User: How does this antibody Fv sit on its target, a DUF6973 domain-containing protein from Corynebacterium?

Target: MDCTRAKSAIQEAERISGQRFPGPSGDNIQDADRHCIWQALTTVRSHADLARRIAQAHERDRPGPPRSTHMARTSNRTGRDVVLRHENHGSGAVNECHAAADNGRLVII

Starting design: VH: QVQLVQSGAEVKKPGASVKVSCKAFGYTFTLSTMHWVRQAPGQGLEWVGWIQIQYGATRYAQKFQGRVTMTRDTSISTAYMELSRLRSDDTAVYYCARELWGPDYYSISWGQGTMVTVSS VL: DIQMTQSPSSVSASVGDRVTIACQASQYVSSYLNWYQQRPGKAPQLLIYKASSLQSGVPSRFSGSGSGTDFTLTINSLQPEDFATYYCQQDYKVPQTFGGGTKLEIK

Folding the sequences together gives this model.
């Protein structure tokens, strides 16, 4: 079921991003990387339009300050676009997300 | 026409601090990341750090951690780099560089540089 | 930190020559490799980004290739304005790091 795949991708993204960017939780580089990876994994496993719709529903239902939600949306779009550029190579997309987060490139547009 | 105008040359004694400004023109300041890069006389380029203008998030090279602070004032489209506890080997030209990045896009524009001389 | 090793450190060449500059990263950087030109007393100028993408306004005689750890900048048919110092830079992982530079001189 698509919701189950998205939930598994969130948990996997949390593990991967926490390993790469250890440190306190919250609105930080780890959070931006996690959202990028989540969207990349979901896009690889389904498609970009489904990933976009699931992310919008998740952020709508998630408690948090408006700035946190706005950063999450930008990171989610970057993750979808990275996968499309890599023609669905999941491990390559993770590395792209890490590089973008590390270099301050996951920004609101 | 993107333009970055930096503050003027500075001469400092060891132990002092310097704050270099970088005023931005011709683009939306908050939608970019500002890098700081230095170059000692006759030497190569050395990355100091970045500040993400919208959020104020920063990353610094480890050798500057604890001595450098990057800030910005969005009301006047100006970024700042402050370096404290100056040493003679901090003598360099300090550049700001505006990066705009996207999936199919990369742009970087450089300030003119600010010479900082640290001598006794 | 990722060390960037450029070679050669200097090159003497004539107008019309072909020059190749190498850059090696101490760790994998994917294609996150940029090339800069710097003239004396001036700020660096971007030539190539993402290993092989030519920046707008840069002449097509410049080209970049490579991925992973080994990268090359090639200048075909050197022009008088090409005599400058060239730097590679990785922007894959913080701290971003530059190569030591390659000074391209007349003769």
């Amino acid at each position: 079921m698509d919701c189950t795949r998205a939930k598994s991708a969130i948990q996997e993204a949390e593990r991967i991003s926490g390993q790469r960017f250890p440190g306190p939780s919250g609105d930080n580089i780890q959070d931006a990387d996690r959202h990028c990876i989540w969207q990349a994994l979901t896009t690889v496993r389904s498609h970009a339009d489904l990933a976009r719709r699931i992310a919008q529903a998740h952020e709508r239902d998630r408690p948090g300050p408006p700035r946190s939600t706005h950063m999450a949306r930008t990171s989610n779009r970057t993750g979808r676009d990275v996968v499309l550029r890599h023609e669905n190579h999941g491990s390559g997309a993770v590395n792209e997300c890490h590089a973008a987060a590390d270099n301050g490139r996951l920004v609101i547009i | 026409q993107v333009q970055l105008v930096q503050s003027g040359a500075e001469v400092k004694k060891p132990g002092a601090s310097v704050k270099v400004s970088c005023k931005a023109f011709g683009y939306t300041f908050t939608l970019s990341t500002m890098h700081w890069v230095r170059q000692a006389p006759g030497q190569g380029l050395e990355w100091v750090g970045w500040i993400q203008i919208q959020y104020g998030a920063t990353r610094y090279a480890q050798k500057f951690q604890g001595r450098v602070t990057m800030t910005r004032d969005t009301s006047i489209s100006t970024a700042y780099m402050e370096l404290s506890r100056l040493r003679s080997d901090d003598t360099a030209v300090y550049y700001c560089a505006r990066e705009l990045w996207g999936p199919d896009y990369y742009s970087i524009s450089w300030g003119q540089g600010t010479m900082v001389t640290v001598s006794s | 930190d990722i060390q960037m090793t450029q070679s050669p450190s200097s090159v003497s060449a004539s107008v019309g020559d072909r020059v190749t500059i190498a850059c090696q990263a101490s760790q994998y950087v994917s294609s996150y490799l940029n090339w800069y030109q710097q003239r004396p007393g001036k700020a660096p100028q971007l030539l190539i980004y993402k290993a092989s993408s030519l920046q707008s306004g840069v002449p097509s005689r410049f080209s970049g290739s490579g991925s992973g750890t080994d990268f090359t900048l090639t200048i075909n048919s050197l022009q008088p304005e090409d005599f400058a110092t060239y730097y590679c830079q990785q922007d894959y992982k913080v701290p971003q790091t530059f190569g030591g530079g390659t000074k391209l001189e007349i003769k």

Reply: It surrounds target D102, N103, G104 and R105, where a helix runs into a loop. Heavy-chain W50 lies against the first three, and heavy-chain R59 forms a salt bridge with D102. Heavy-chain E99 and light-chain D91 both pair with target R105, while heavy-chain W101 rests against it. Heavy-chain Y55 reaches target R67, M71 and I108.

Numbering is sequential along each chain and follows no antibody scheme. All structures and binding effects here come from computation, not measurement.

User: Is binding stronger or weaker for the mutant with heavy-chain E99D and light-chain K93Y?

Reply: Stronger, by prediction. The shorter aspartate keeps the salt bridge to target R105, and the tyrosine settles against target R20, which the lysine only grazes. Heavy-chain Q52 gains hydrogen bonds to the target backbone at G104, L106 and I108, which may outweigh a few contacts lost elsewhere. Neither swap can be credited alone. This mutant becomes the parent sequence, the base for further swaps.

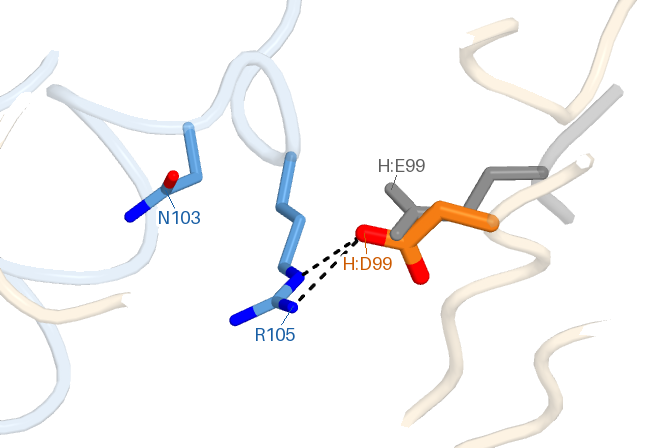
Heavy-chain E99D is shown near target N103 and R105, with the old side chain gray, the new one orange and target residues blue. Each close-up shows one of several predicted models, with close polar atoms joined by dashes; the text counts only contacts that most of the models share.

User: Which way does binding move with heavy-chain W50H and light-chain D91Q?

Reply: Sharply downward, in the prediction. Histidine covers only target N103, where tryptophan spans D102 to G104, and neutral glutamine gives up the salt bridge to target R105. The binder shifts, and heavy-chain Q52 loses its new hydrogen bonds. The parent sequence stays.

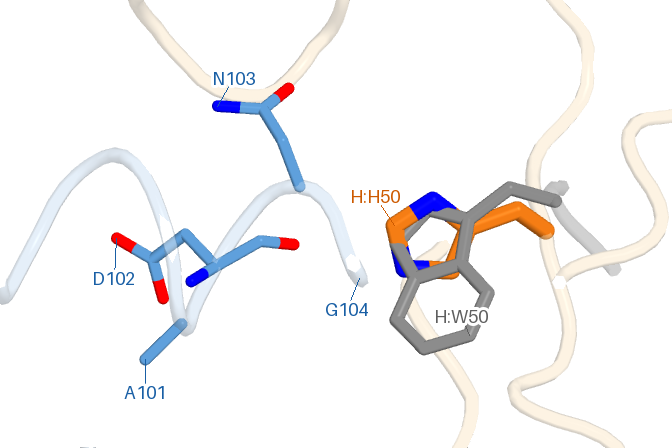
Heavy-chain W50H is shown beside target A101, D102, N103 and G104.

User: Will light-chain Y32F and V94A let the binder engage the target more strongly?

Reply: Yes, it is predicted to, and both swaps join the parent sequence. Phenylalanine keeps the ring against target N95, E96 and A99 but drops a hydrogen bond to the E96 backbone. Alanine still touches target D102, without valine's backbone hydrogen bond. These changes are losses, so the contacts do not explain the gain.

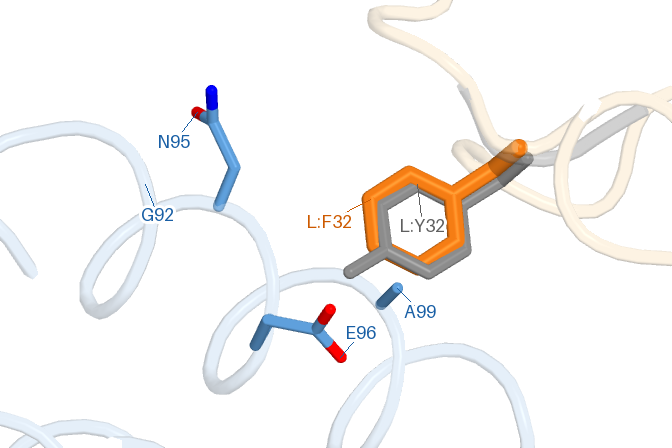
Light-chain Y32F is shown with target G92, N95, E96 and A99.

User: Stronger or weaker with heavy-chain Q54M and light-chain V29I?

Reply: Neither; predicted binding is about equal. Methionine leans on target H70 as glutamine does, and light-chain position 29 makes no lasting target contact either way. Neither swap is kept.

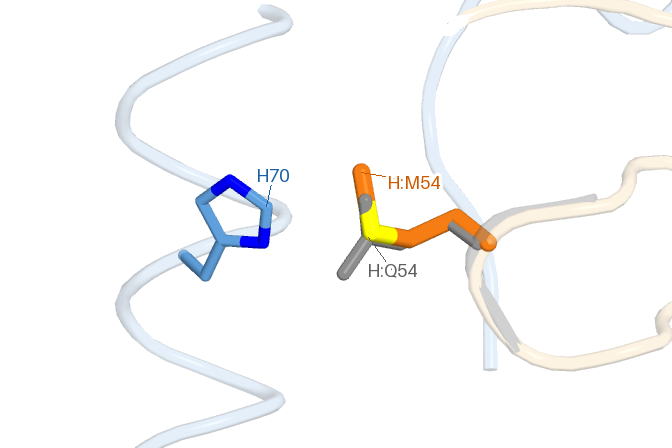
Heavy-chain Q54M is shown next to target H70.

User: What is the direction of any change with heavy-chain T33S and Y55W?

Reply: Downward: modelled binding deteriorates. Serine loses threonine's hydrogen bond to the target G104 backbone. Tryptophan keeps tyrosine's contacts with target R67, H70, V107 and I109, but not its hydrogen bond to H70. Either loss could matter, and both swaps are dropped.

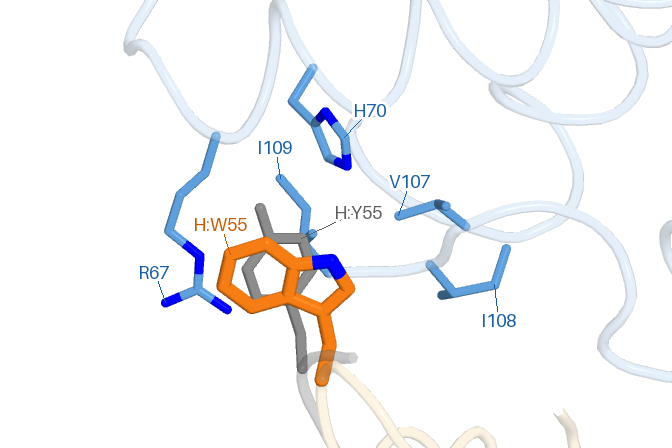
Heavy-chain Y55W is shown among target R67, H70, V107, I108 and I109.

User: Will heavy-chain T33V and Y105P make the binder hold more strongly?

Reply: No, about as strongly, by prediction. Valine resembles threonine in shape but has no hydroxyl, and it trades the hydrogen bond to target G104 for packing there, apparently an even exchange. Heavy-chain position 105 has no consistent contact before or after. The parent sequence is unchanged.

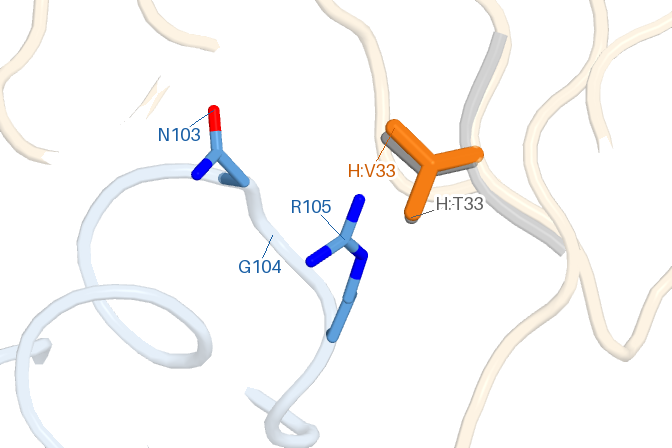
Heavy-chain T33V is shown with target N103, G104 and R105.

User: Which word fits heavy-chain T33F, R59S and Y105L with light-chain Y92T: stronger or weaker?

Reply: Much weaker, by prediction, so none is kept. The mutant cannot be placed reliably, leaving only the old contacts as clues. In the parent sequence, heavy-chain T33 bonds to target G104, heavy-chain R59 pairs with target D102, and light-chain Y92 holds target N95. Crowding by phenylalanine or loss of those contacts may be responsible.

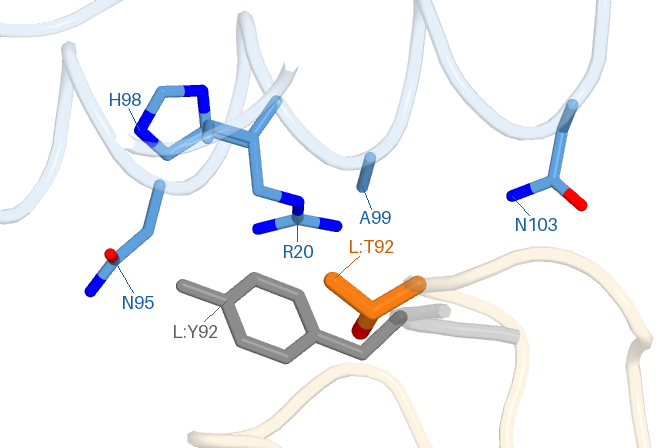
Light-chain Y92T is laid onto the parent's pose near target R20, N95, H98, A99 and N103.

User: In which direction do heavy-chain Y55Q and light-chain D91Y take binding?

Reply: Steeply downward, as computed. Glutamine keeps only target V107 from the ring's broad footprint. The new light-chain tyrosine touches target N103 but cannot replace aspartate's salt bridge to target R105. Losing aromatic packing and a charge pair together probably explains the drop. The parent sequence stands.

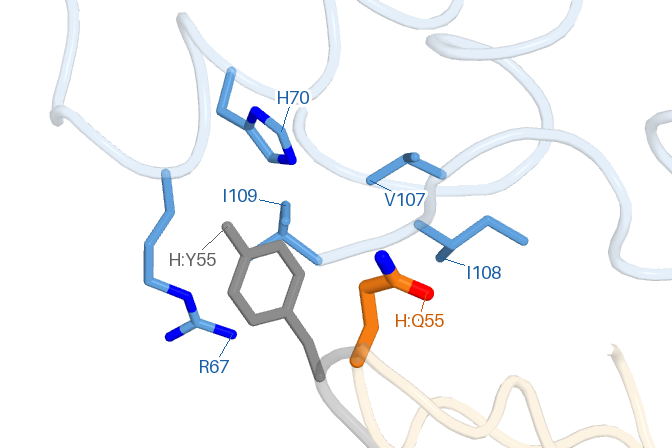
Heavy-chain Y55Q is shown with target R67, H70, V107, I108 and I109.

User: Will heavy-chain W50Y and Q52I give stronger engagement?

Reply: No, far weaker engagement is predicted, and both are discarded. Tyrosine preserves tryptophan's contacts with target D102 to G104 and adds a hydrogen bond. Isoleucine touches target G104 and I108, but its nonpolar side chain cannot make glutamine's bonds to that loop's backbone. That looks like the larger cost, though the swaps are not separated.

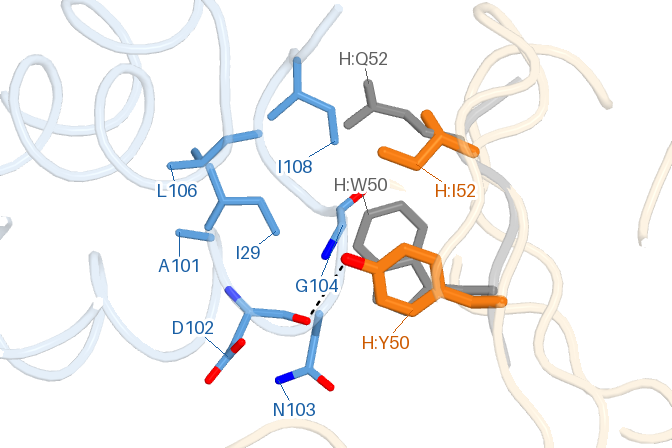
Heavy-chain W50Y and Q52I are shown with target I29, A101 to G104, L106 and I108.

User: Is binding stronger or weaker with heavy-chain Y55W and Y105H?

Reply: Weaker, as modelled. Tryptophan again lacks the hydrogen bond to target H70, and here loses target I109 too. Heavy-chain position 105 still makes no stable contact. Both mutants carrying this tryptophan fall behind, suggesting that tyrosine and its hydroxyl suit the site. Neither swap carries forward.

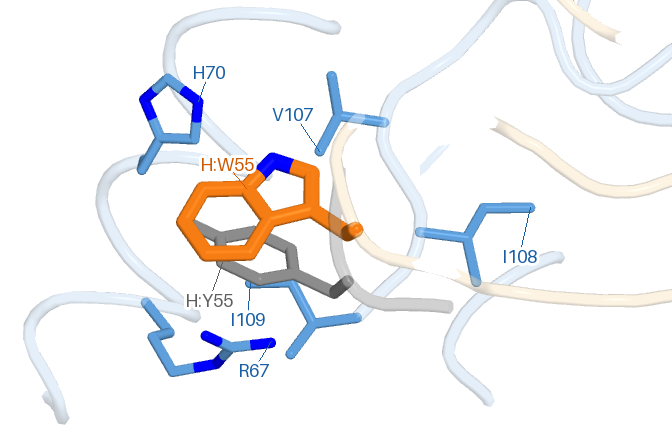
Heavy-chain Y55W is shown against target R67, H70, V107, I108 and I109.

User: Which way does binding go with heavy-chain L31D, T33V and G102S plus light-chain Y93K?

Reply: Upward: predicted binding improves, and all four enter the parent sequence. Valine again replaces a hydrogen bond with packing at target G104, and the restored lysine lies against target R20 as the tyrosine does. Heavy-chain positions 31 and 102 have no persistent contacts. However, heavy-chain W101 gains target T78 and A100, and heavy-chain P103 gains target V82. The CDR-H3 loop may be seating better, but no single swap can take the credit.

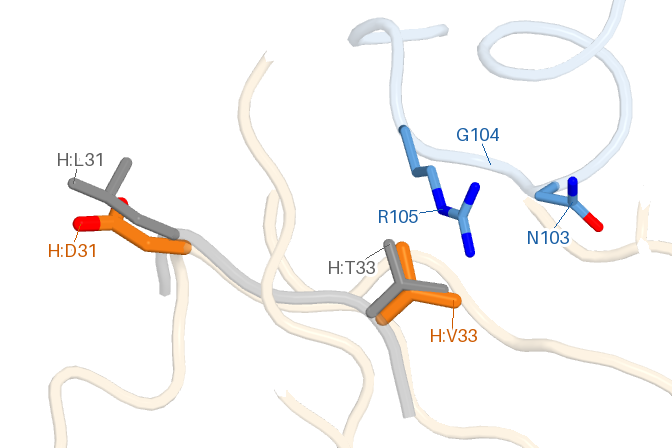
Heavy-chain T33V and L31D are shown with target N103, G104 and R105.

User: Will heavy-chain V33S with light-chain Y28Q, Y92D and A94K strengthen the hold?

Reply: No, the expected hold is far weaker, and no dependable placement emerges. In the parent sequence, heavy-chain V33 touches target G104, light-chain Y92 engages target N95, and light-chain A94 bonds to target D102 through its own backbone. Light-chain Y28 only brushes the target. New charges at close contacts may be disruptive, though that is conjecture. None is kept.

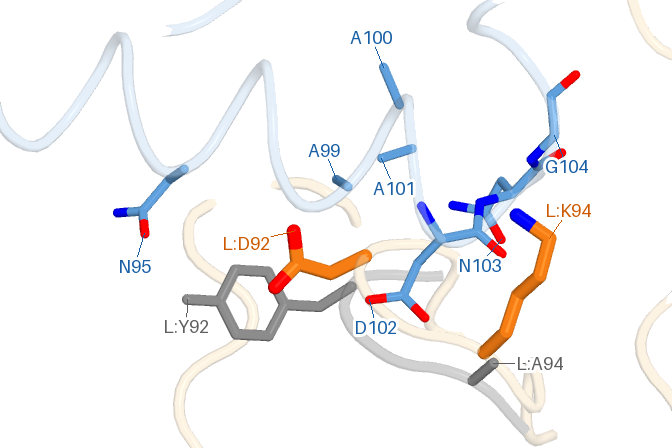
Light-chain Y92D and A94K are laid onto the parent's pose beside target N95 and A99 to G104.

User: Stronger or weaker for heavy-chain Y55V and W101E?

Reply: Much weaker, in the prediction. Valine hardly reaches the patch that tyrosine covers. Glutamate forms salt bridges with target R85 and R105, but loses tryptophan's packing with target T78 and A100 and sits near the like charge of target E96. The new charge pairs apparently cannot make up for two lost rings. The parent sequence stays.

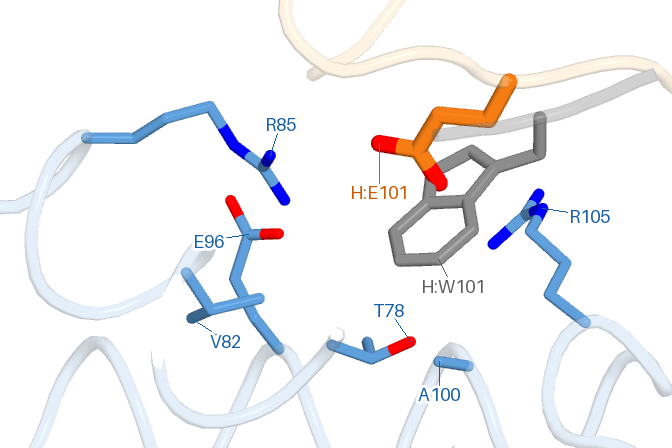
Heavy-chain W101E is shown among target T78, V82, R85, E96, A100 and R105.

User: What direction does binding take with heavy-chain W50I and W101D plus light-chain K50H and A94R?

Reply: Far downward, as computed, with a pose too uncertain to describe. The swaps remove both tryptophans flanking target D102 to R105, take away the lysine paired with target E96, and put a long arginine beside target D102. Any of these could contribute, and all are dropped.

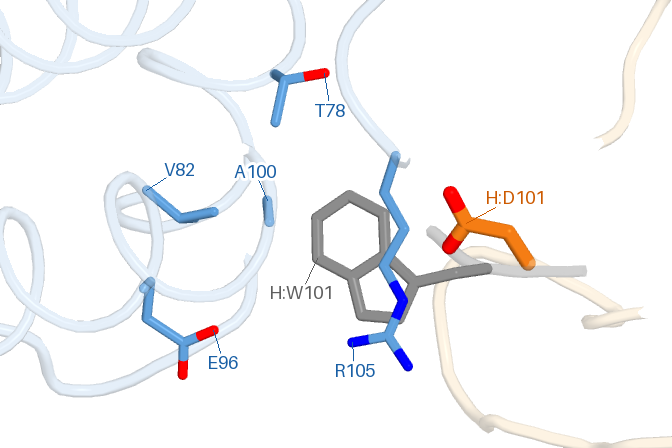
Heavy-chain W101D is laid onto the parent's pose near target T78, V82, E96, A100 and R105.

User: Will heavy-chain W50Y and light-chain D91W let it bind more strongly?

Reply: No, less strongly, by prediction. Tyrosine keeps target N103 and G104 but lets go of I29 and D102. The light-chain tryptophan rests on target N103, without aspartate's salt bridge to target R105. Added bulk there seems a poor substitute for charge. The parent sequence holds.

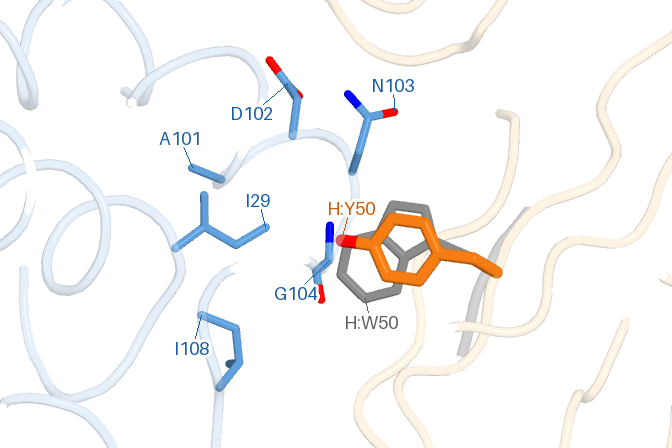
Heavy-chain W50Y is shown with target I29, A101 to G104 and I108.

User: Does the mutant with heavy-chain Q54Y and light-chain D91S come out stronger or weaker?

Reply: Weaker in predicted binding, so it is set aside. Tyrosine loses glutamine's contact with target H70. Serine keeps the backbone hydrogen bond to target N103 but not the salt bridge to R105, a loss shared by every replacement for this aspartate.

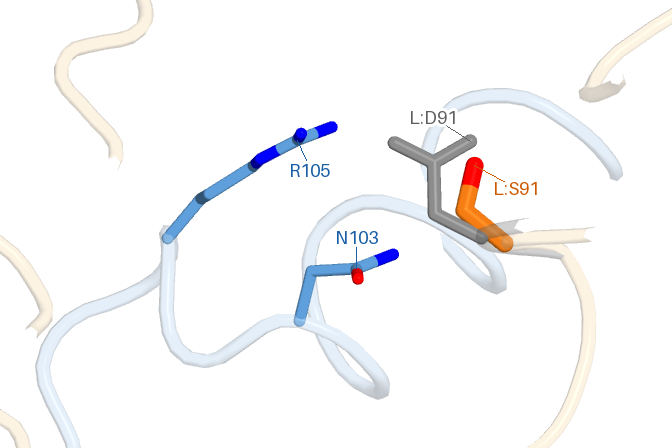
Light-chain D91S is shown beside target N103 and R105.

User: Where does binding move with heavy-chain V33Y and R59N?

Reply: Downward: modelled binding deteriorates greatly. Tyrosine touches target R105 as well as G104, but asparagine only skims target I29 and D102, losing arginine's salt bridge. Heavy-chain W50 also loses its packing with target D102. A loosened grip there is a plausible cause, though tyrosine's bulk may contribute. Neither swap is kept.

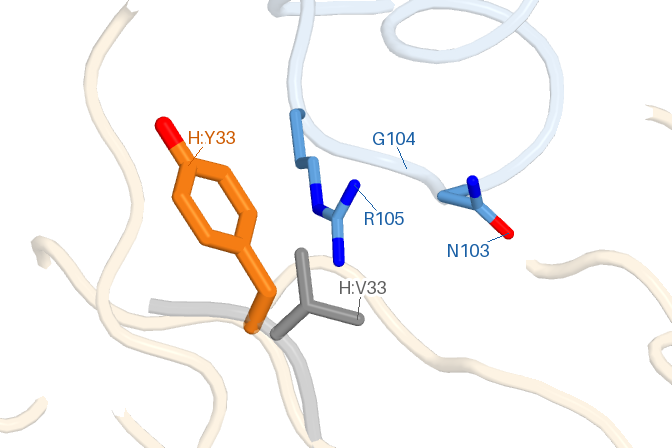
Heavy-chain V33Y is shown with target N103, G104 and R105.

User: Which design is best overall?

Reply: The current parent sequence: VH: QVQLVQSGAEVKKPGASVKVSCKAFGYTFTDSVMHWVRQAPGQGLEWVGWIQIQYGATRYAQKFQGRVTMTRDTSISTAYMELSRLRSDDTAVYYCARDLWSPDYYSISWGQGTMVTVSS VL: DIQMTQSPSSVSASVGDRVTIACQASQYVSSFLNWYQQRPGKAPQLLIYKASSLQSGVPSRFSGSGSGTDFTLTINSLQPEDFATYYCQQDYKAPQTFGGGTKLEIK

It carries heavy-chain L31D, T33V, E99D and G102S with light-chain Y32F and V94A; light-chain position 93 is back to lysine. Its predicted binding is far better than the starting design's, and its interface is modelled with confidence.

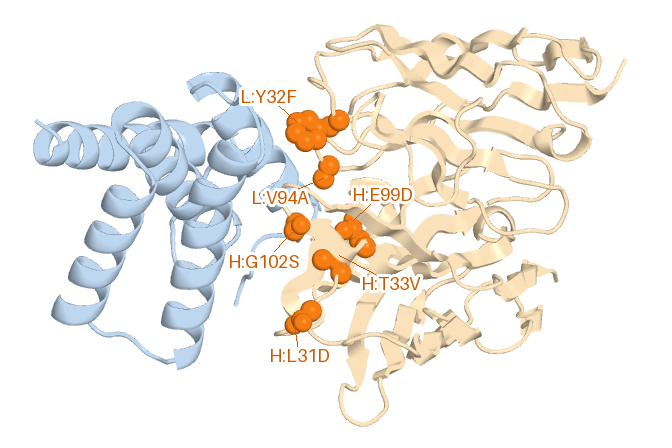
The whole final complex is shown with the target pale blue, the binder pale orange and side chains that differ from the start as orange spheres.

User: What does this target want from a binder?

Reply: The predictions favor acids at heavy-chain 99 and light-chain 91 for target R105, and arginine at heavy-chain 59 for target D102. They favor broad rings around those charge pairs: heavy-chain W50 over target D102 to G104, heavy-chain W101 against target T78, A100 and R105, and light-chain F32 and Y92 near target N95. Farther along, heavy-chain Q52 supplies an amide for the target loop's backbone, and heavy-chain Y55 a ring and hydroxyl for target H70.

Compact residues fare best at heavy-chain 33 (valine or threonine) and light-chain 94 (alanine). Because the swaps come in groups, each preference is an inference. Taken together, the predictions argue against adding bulk at those two positions, neutralizing the charge pairs, making heavy-chain 52 nonpolar, or replacing heavy-chain W50, Y55 or W101.